The target is the YbjN domain-containing protein, possibly only one domain of it.

Target sequence: MAMVGLFWITETSVYVGAEPEGYGRSVRLTADGVEALGTDQRGSWAWVDVRALGVHCAPVRSGSRWMVGAAVSTVLDAALGGGEVPPVFEVHVEDEDGTTELDTYSAALHGYATFEYDLSVMLLQRFVTGIANVSVLLDWGRAHAVEGTPGREAREALLRQWMEA

The binder is a 79-residue minibinder built around two helices that face the target.

Starting binder: QTLEEVDEDFVDKLDRLLQSLEVSLREIREAARRAGGGERTREEAERLEAEARRKLLEDAARALREYREREAAVLAALQ

Predicted starting complex, target first:
């Protein structure tokens, strides 16, 4: 699996935020649309029916020096068995009937990088308009997800590349 | 190389180590569910989770040492 921006990419699947743990809440993207997963947030939208996708309250890091200390603290907590519940953020799906608020968990415990967050939000809008296609991310995942998360420059390049697909 | 770039690379490395732990814990828990809920299964899962957390600490310690070396080099160049 690999994290590129807001997208968690496995060999078979693409999620916004973390993939589901058991029956937990998550948001899956497919070639056909958006799927809400979780015992109490089931739903499905075809891309043609989605008018907008919004991301709200995602944790975004500023890249400041104090962020180094925060990251070390997060790792120490995790190593000591502080299996922290990741921060929750929302994906808002707008269709002709209104807006549905979906929960997902951050895959970045101390926040997403700002440039990746910004590019990811732009890419989501391009899935909605059809300019970009989730199948490109699915194809990438099938070929490369087993290699793990690419470095920062490679992730930026991927997000920019996917926006043009 | 700037101090901001060194800091961001380190934070990114720690993020990737945390992702590795999350994946390991998920796999351990899923395997335990498939095996059923016996006491032996729970004990094995706890052992494997503890091992995964120890690996995180070891890898983070190595990353921190590398970060301190790069930080020191940048700070020395600023003098």

The site centers on a target helix running from R65 to A79. Its exposed face is mostly small and greasy: V68, A71, V72, V75, A78 and A79. Positive charge gathers around it, with R61 in the loop before the helix, R65 at its start, and R152 and R155 on a second helix. The loop residues H110 and T149 and the residues M1, M3 and W8 complete the surface.

In the starting design, binder helix 1 laid F10, V11, L14 and L18 along the greasy face, while its acids D7, E8, D9, D12 and D15 met the arginines. Helix 2 added L56 and L57 near A79, R53 at the backbone of A78, and Y67 and E71 near R65.

All structures and binding outcomes here were computed from predicted interfaces; none has been measured. Each mutant was built on the working design, meaning the best predicted so far, and its edits were kept only if it was predicted to do better.

## D7Y and Y67F

Introduce D7Y on helix 1 and Y67F on helix 2, and what you get is a predicted improvement in binding. D7 had formed a salt bridge with R65 and packed against R65 and V68. Y7 gave up the salt bridge but reached G63 and S64 as well. F67 kept its packing on V68 and lost the hydrogen bond Y67 had made to R65. The larger, aromatic Y7 may have repaid the lost charge pairing by covering more surface, though the edits were not separated. Both were carried forward.

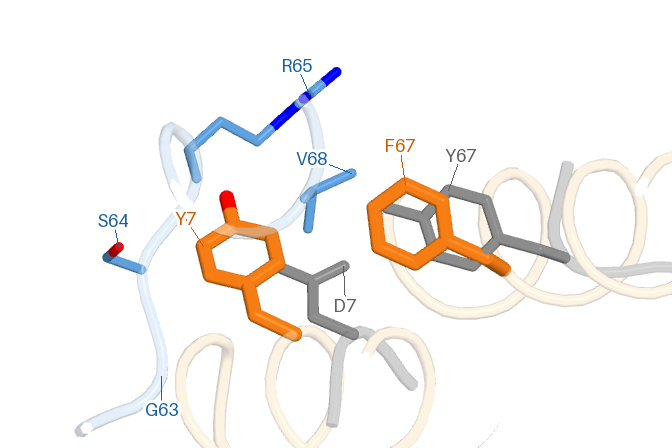
Close-up of D7Y and Y67F near target residues G63, S64, R65 and V68, with the old side chains in gray, the new ones in orange and the target in blue. Only one of the repeated predictions is pictured each time, with dashes for its possible hydrogen bonds; the text follows the consensus of the predictions, so the two can differ.

## E4P

Scoring of E4P against the target placed it level with the working design, as a prediction. E4 sits near the start of helix 1, where it rested against G63 in the target's loop. P4 made the same contact. That contact apparently didn't depend on the glutamate's charge. The working design kept E4.

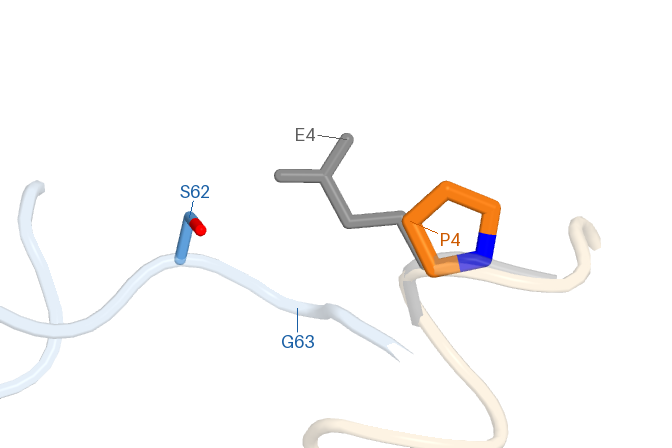
Close-up of E4P beside target residues S62 and G63.

## L18F

The L18F change was predicted to be neutral for binding. L18, on helix 1, packed on T74 and V75. F18 shifted to A78 and L109, and the salt bridge between the binder's R26 and the target's E19 disappeared. One greasy side chain had replaced another, so the new contacts may simply have offset the lost ones. L18 stayed.

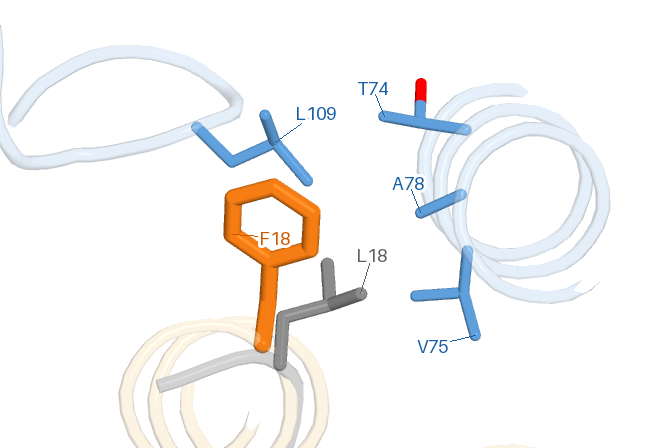
Close-up of L18F with target residues T74, V75, A78 and L109.

## E22G and F67Y

Per the run, E22G on helix 1 together with F67Y on helix 2 appeared to boost predicted binding. E22 had no steady contact with the target, and neither did G22. Y67, the starting residue restored, packed on V68 just as F67 had, without regaining its hydrogen bond to R65. Elsewhere, E8 now also packed on R152. These contacts don't show why the mutant improved, or which edit mattered. Both edits joined the working design.

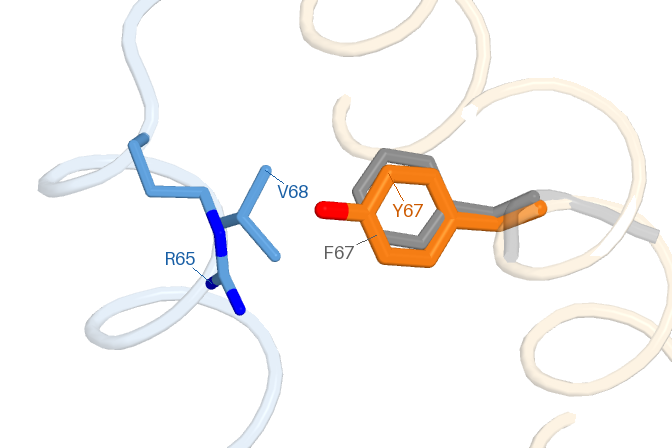
Close-up of F67Y near target residues R65 and V68.

## V11W and L14R

The predicted outcome of V11W and L14R for engagement of the target was a large loss. Both positions are on the face of helix 1 that meets the target. V11 had packed on R61, M67, V68 and A71, and L14 on A71, V72 and V75. In the mutant, the model could place neither new side chain with confidence. A bulky ring and a positive charge probably suited this close, greasy surface poorly, but the pair can't be untangled. V11 and L14 were retained.

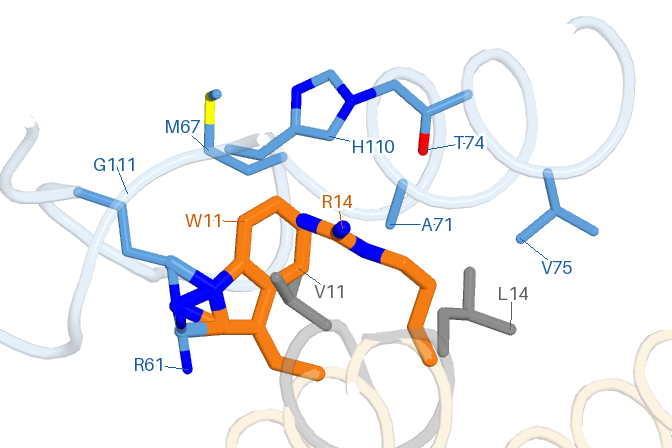
Close-up of V11W and L14R with target residues R61, M67, A71, T74, V75, H110 and G111.

## Y7D and L75I

Introduce Y7D on helix 1 and L75I on helix 2, and what you get is a predicted decline in binding. D7 recovered its salt bridge with R65 but lost the tyrosine's packing on G63 and S64. Y67 regained its hydrogen bond to R65, while E4 lost G63 and E8 lost R152. Residue 75 had no steady target contact either way. The result fits the idea that Y7's broader coverage was worth more than D7's charge, although L75I may have contributed. Y7 and L75 stayed.

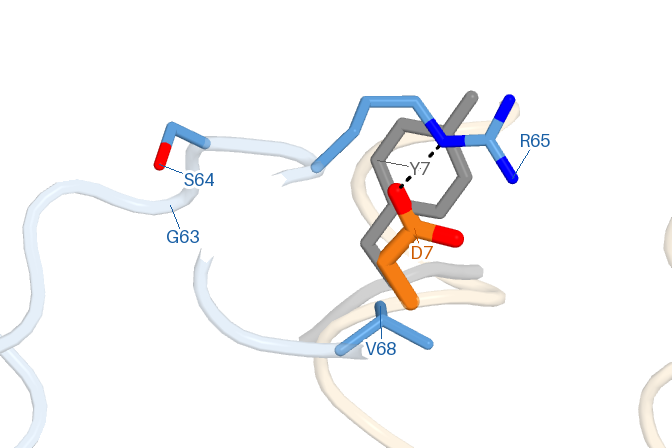
Close-up of Y7D with target residues G63, S64, R65 and V68.

## R53A

Scoring of R53A against the target placed it far below the working design, again as a prediction. R53 is on helix 2, where its side chain hydrogen-bonded to the backbone of A78 and packed on A79 and G81. A53 kept only the packing on A79. On helix 1, E8 lost R152 and V11 lost V68 and A71. Alanine is too short and nonpolar to replace the arginine's hydrogen bond, which likely explains part of the drop. R53 was kept.

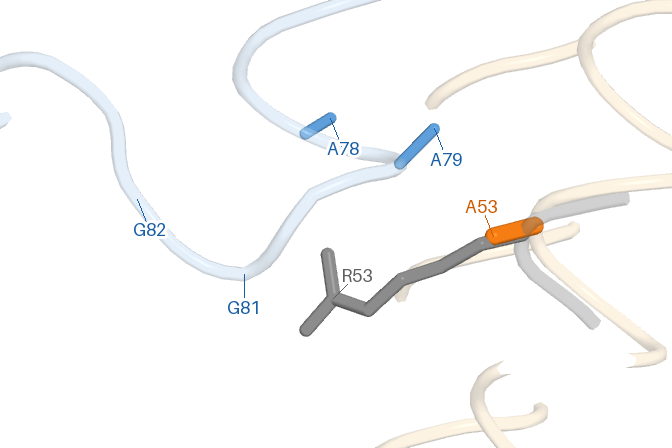
Close-up of R53A with target residues A78, A79, G81 and G82.

## E5D and L56M

The E5D and L56M changes, made together, were predicted to be neutral for binding. E5, on helix 1, had only a marginal contact with R152, and so did D5. On helix 2, M56 packed on V75, A78 and A79 exactly as L56 had. Methionine is also greasy and similar in size, which probably let it fill the same role. Neither edit was adopted.

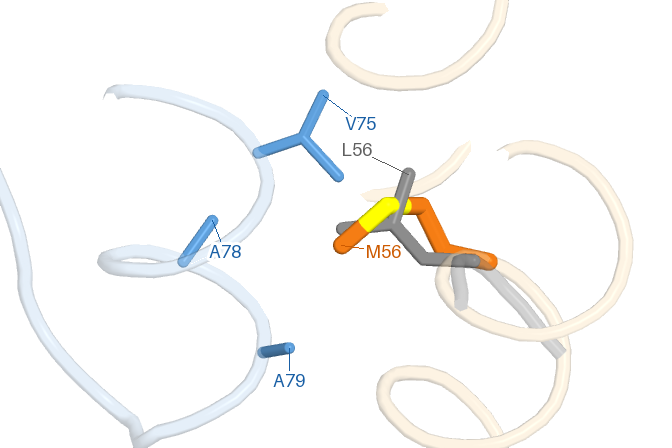
Close-up of L56M with target residues V75, A78 and A79.

## E8D

Per the run, E8D appeared to boost predicted binding. E8, on helix 1, had formed a salt bridge with R61 and packed on R152. D8 made salt bridges with both arginines and packed on R61 and G63, and its backbone hydrogen-bonded to R152. Nearby, D15 exchanged its salt bridge with R61 for a hydrogen bond to the backbone of H110. The shorter acid, with the same charge, may simply have fitted better between the two arginines. D8 was carried forward.

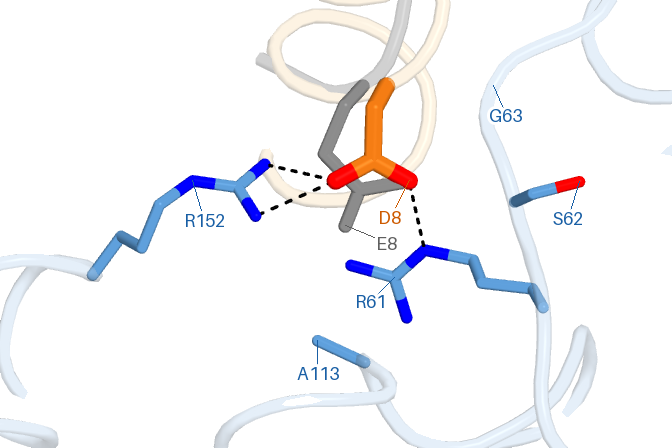
Close-up of E8D with target residues R61, S62, G63, A113 and R152.

## A60G

The predicted outcome of A60G for engagement of the target was no change. A60, on helix 2, had only a slight contact with V75, and G60 had none. Two contacts appeared elsewhere: R16 hydrogen-bonded to the backbone of T149, and L56 packed on A79. So little side chain was removed that a small effect is unsurprising. The working design kept A60.

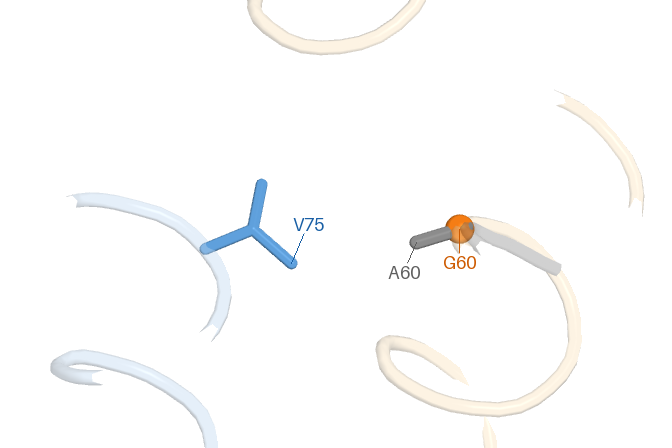
Close-up of A60G near target residue V75.

## D15P and L57V

Introduce D15P on helix 1 and L57V on helix 2, and what you get is a large predicted decline in binding. D15 had packed on H110 and hydrogen-bonded to both its side chain and its backbone. L57 had packed on A79. Neither replacement was placed confidently. Proline commonly disrupts the middle of a helix, so D15P is a plausible culprit, but L57V was never tested alone. D15 and L57 remained.

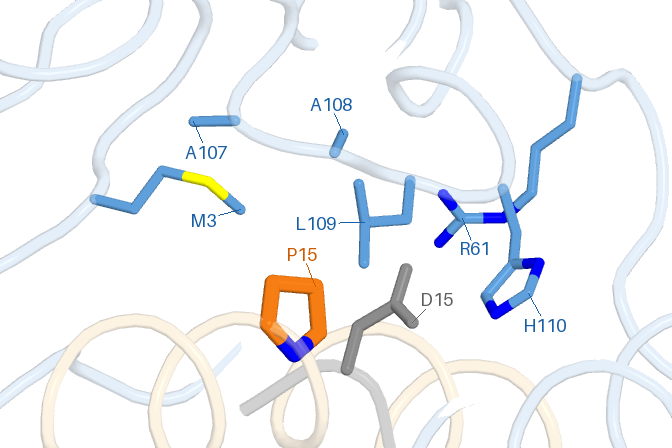
Close-up of D15P with target residues M3, R61, A107, A108, L109 and H110.

## L21K

Scoring of L21K against the target placed it below the working design, by prediction. L21, on helix 1, was only just in reach of A78, and K21 was no closer. The larger differences were on helix 2, where R53 lost its hydrogen bond to the backbone of A78 and L56 lost its packing on A78. A positive charge beside this greasy patch may have been unwelcome. L21 stayed.

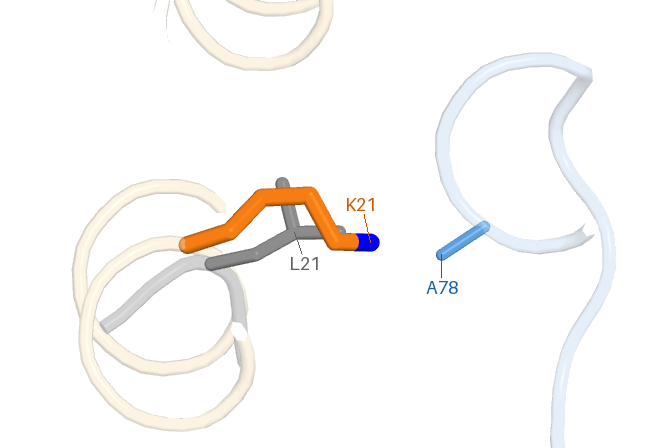
Close-up of L21K near target residue A78.

## E4S and L56I

The E4S and L56I changes together were predicted to hurt binding. On helix 1, S4 replaced E4's packing on G63 with a side-chain hydrogen bond to that residue's backbone. On helix 2, I56 lost A78 and kept only a faint contact with V75. V11 regained packing on R61. The weaker greasy contact at 56 may account for the loss, but the edits were not tested apart. E4 and L56 were retained.

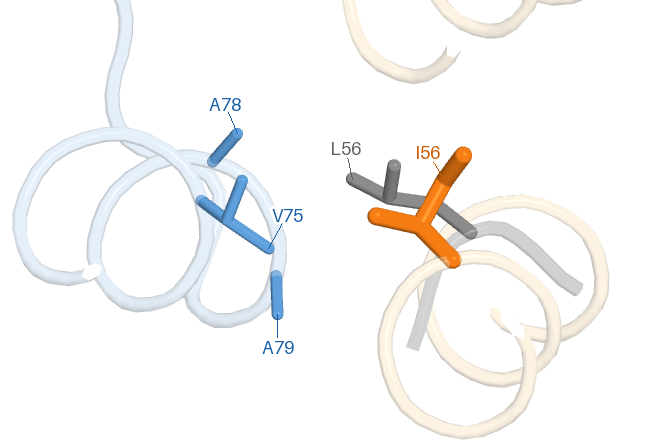
Close-up of L56I with target residues V75, A78 and A79.

## R70L

Per the run, R70L appeared to compromise predicted binding severely. R70 is on helix 2 and had no steady contact with the target; neither did L70. The only contact lost was R53's packing on G81, which seems too little to explain so large a drop. The cause remains open. R70 was kept.

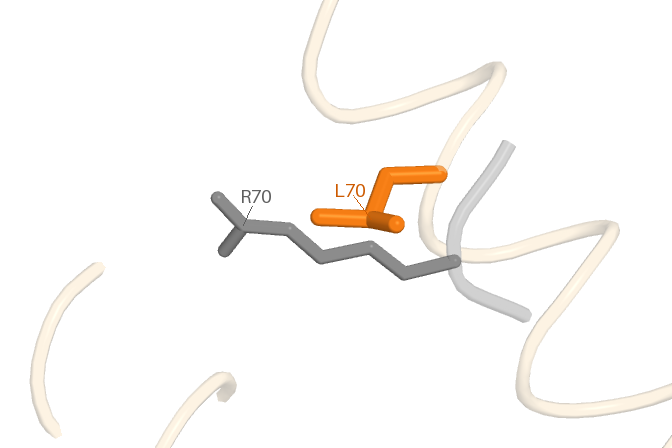
Close-up of R70L with the old binder laid onto the new pose, where no target residue is close enough to be drawn.

## L14E and V23Q

The predicted outcome of L14E and V23Q for engagement of the target was a large loss. Both positions are on helix 1. E14 still packed on A71 and V75 but lost V72, and Q23 barely reached M1, which V23 had packed against. E4 also lost G63, and V11 lost V68. Placing a negative charge against greasy residues probably carried a cost, though V23Q may have added to it. L14 and V23 stayed.

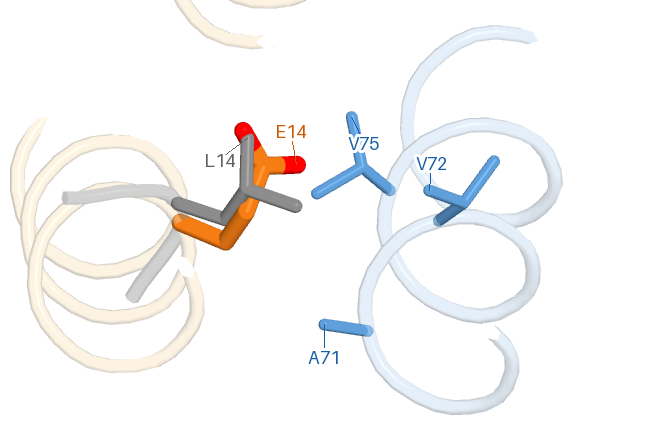
Close-up of L14E with target residues A71, V72 and V75.

## L56N

Introduce L56N on helix 2, and what you get is a large predicted decline in binding. L56 had packed on V75 and A78, whereas N56 could not be placed with confidence. Asparagine is polar and likely a poor partner for those nonpolar side chains. This time the edit stood alone, so the loss belongs to position 56. L56 stayed.

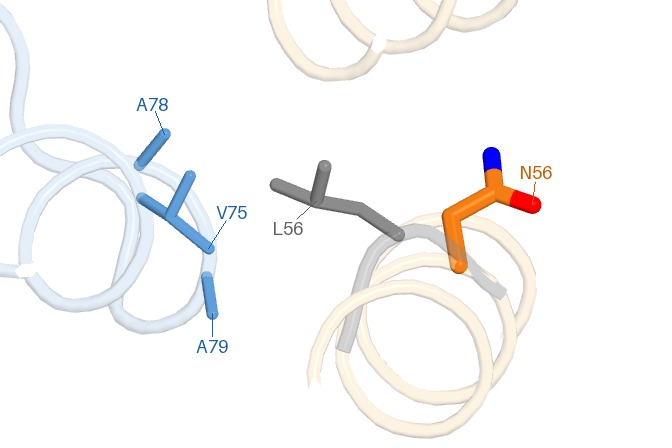
Close-up of L56N, with the variant laid onto the earlier design's pose, near target residues V75, A78 and A79.

## D12S

Scoring of D12S against the target placed it far below the working design, as a prediction. D12, on helix 1, had formed salt bridges with R61 and R155. S12 kept only a hydrogen bond to R61. D8, D9 and V11 each gained a contact with R61 or R152, while Q19 lost its hydrogen bond to T149. Serine carries no charge, so it could not replace the paired salt bridges, and the gains nearby evidently did not compensate. D12 was kept.

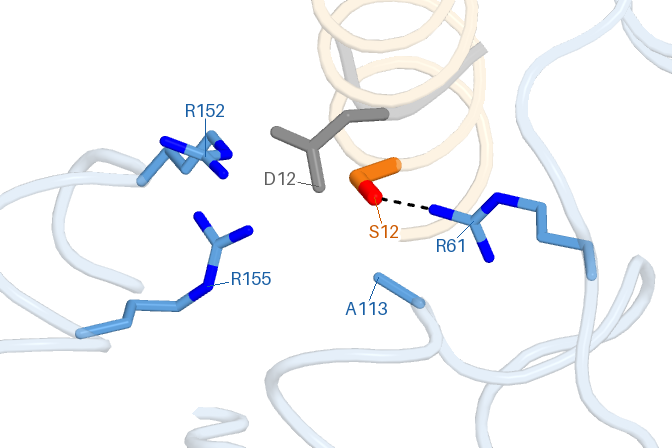
Close-up of D12S with target residues R61, A113, R152 and R155.

## The final design

The best design overall was the working design that E8D had produced. It differs from the start by D7Y, E8D and E22G, and its predicted binding was far better.

Final binder: QTLEEVYDDFVDKLDRLLQSLGVSLREIREAARRAGGGERTREEAERLEAEARRKLLEDAARALREYREREAAVLAALQ

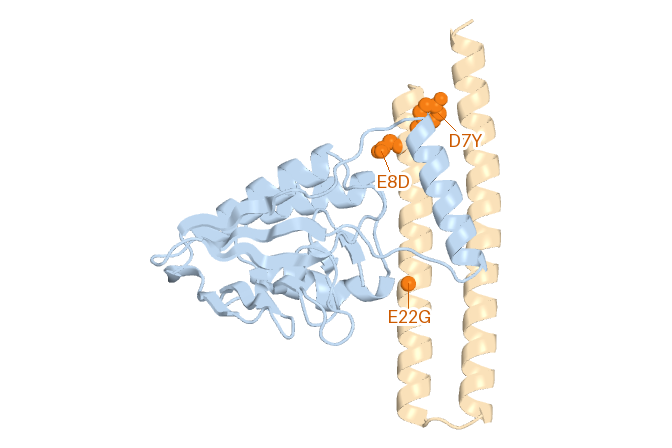
The whole final complex, with the target in pale blue, the binder in pale orange and the side chains that differ from the start as orange spheres.

## What this target wants from a binder

The predictions favored a greasy stripe along the target's R65 to A79 helix, flanked by acids that meet its arginines. At position 56, leucine did well and methionine appeared equivalent. Asparagine was clearly unfavorable, and isoleucine looked weaker, though it was tested alongside E4S. Position 14 favored leucine: both charged replacements came with large losses, each in a paired mutant. V11 is best left alone, though the evidence against tryptophan there is also shared. Position 18 accepted either leucine or phenylalanine.

Among the charged positions, D12 had the clearest support, since removing its charge alone was costly. Aspartate was favored over glutamate at position 8, where it reached both R61 and R152. D15 sits well against H110, and proline there is a risk. More acid was not always better: at position 7, tyrosine's broad packing was favored over aspartate's salt bridge in both comparisons, though each included a second edit.

On helix 2, R53 should keep its long, hydrogen-bonding side chain. Position 4 tolerated proline, so it offers some freedom. The predictions advise against adding a lysine at position 21, beside the greasy patch. They also warn against treating residues without target contacts as free to change: R70L was costly for reasons the contacts do not reveal.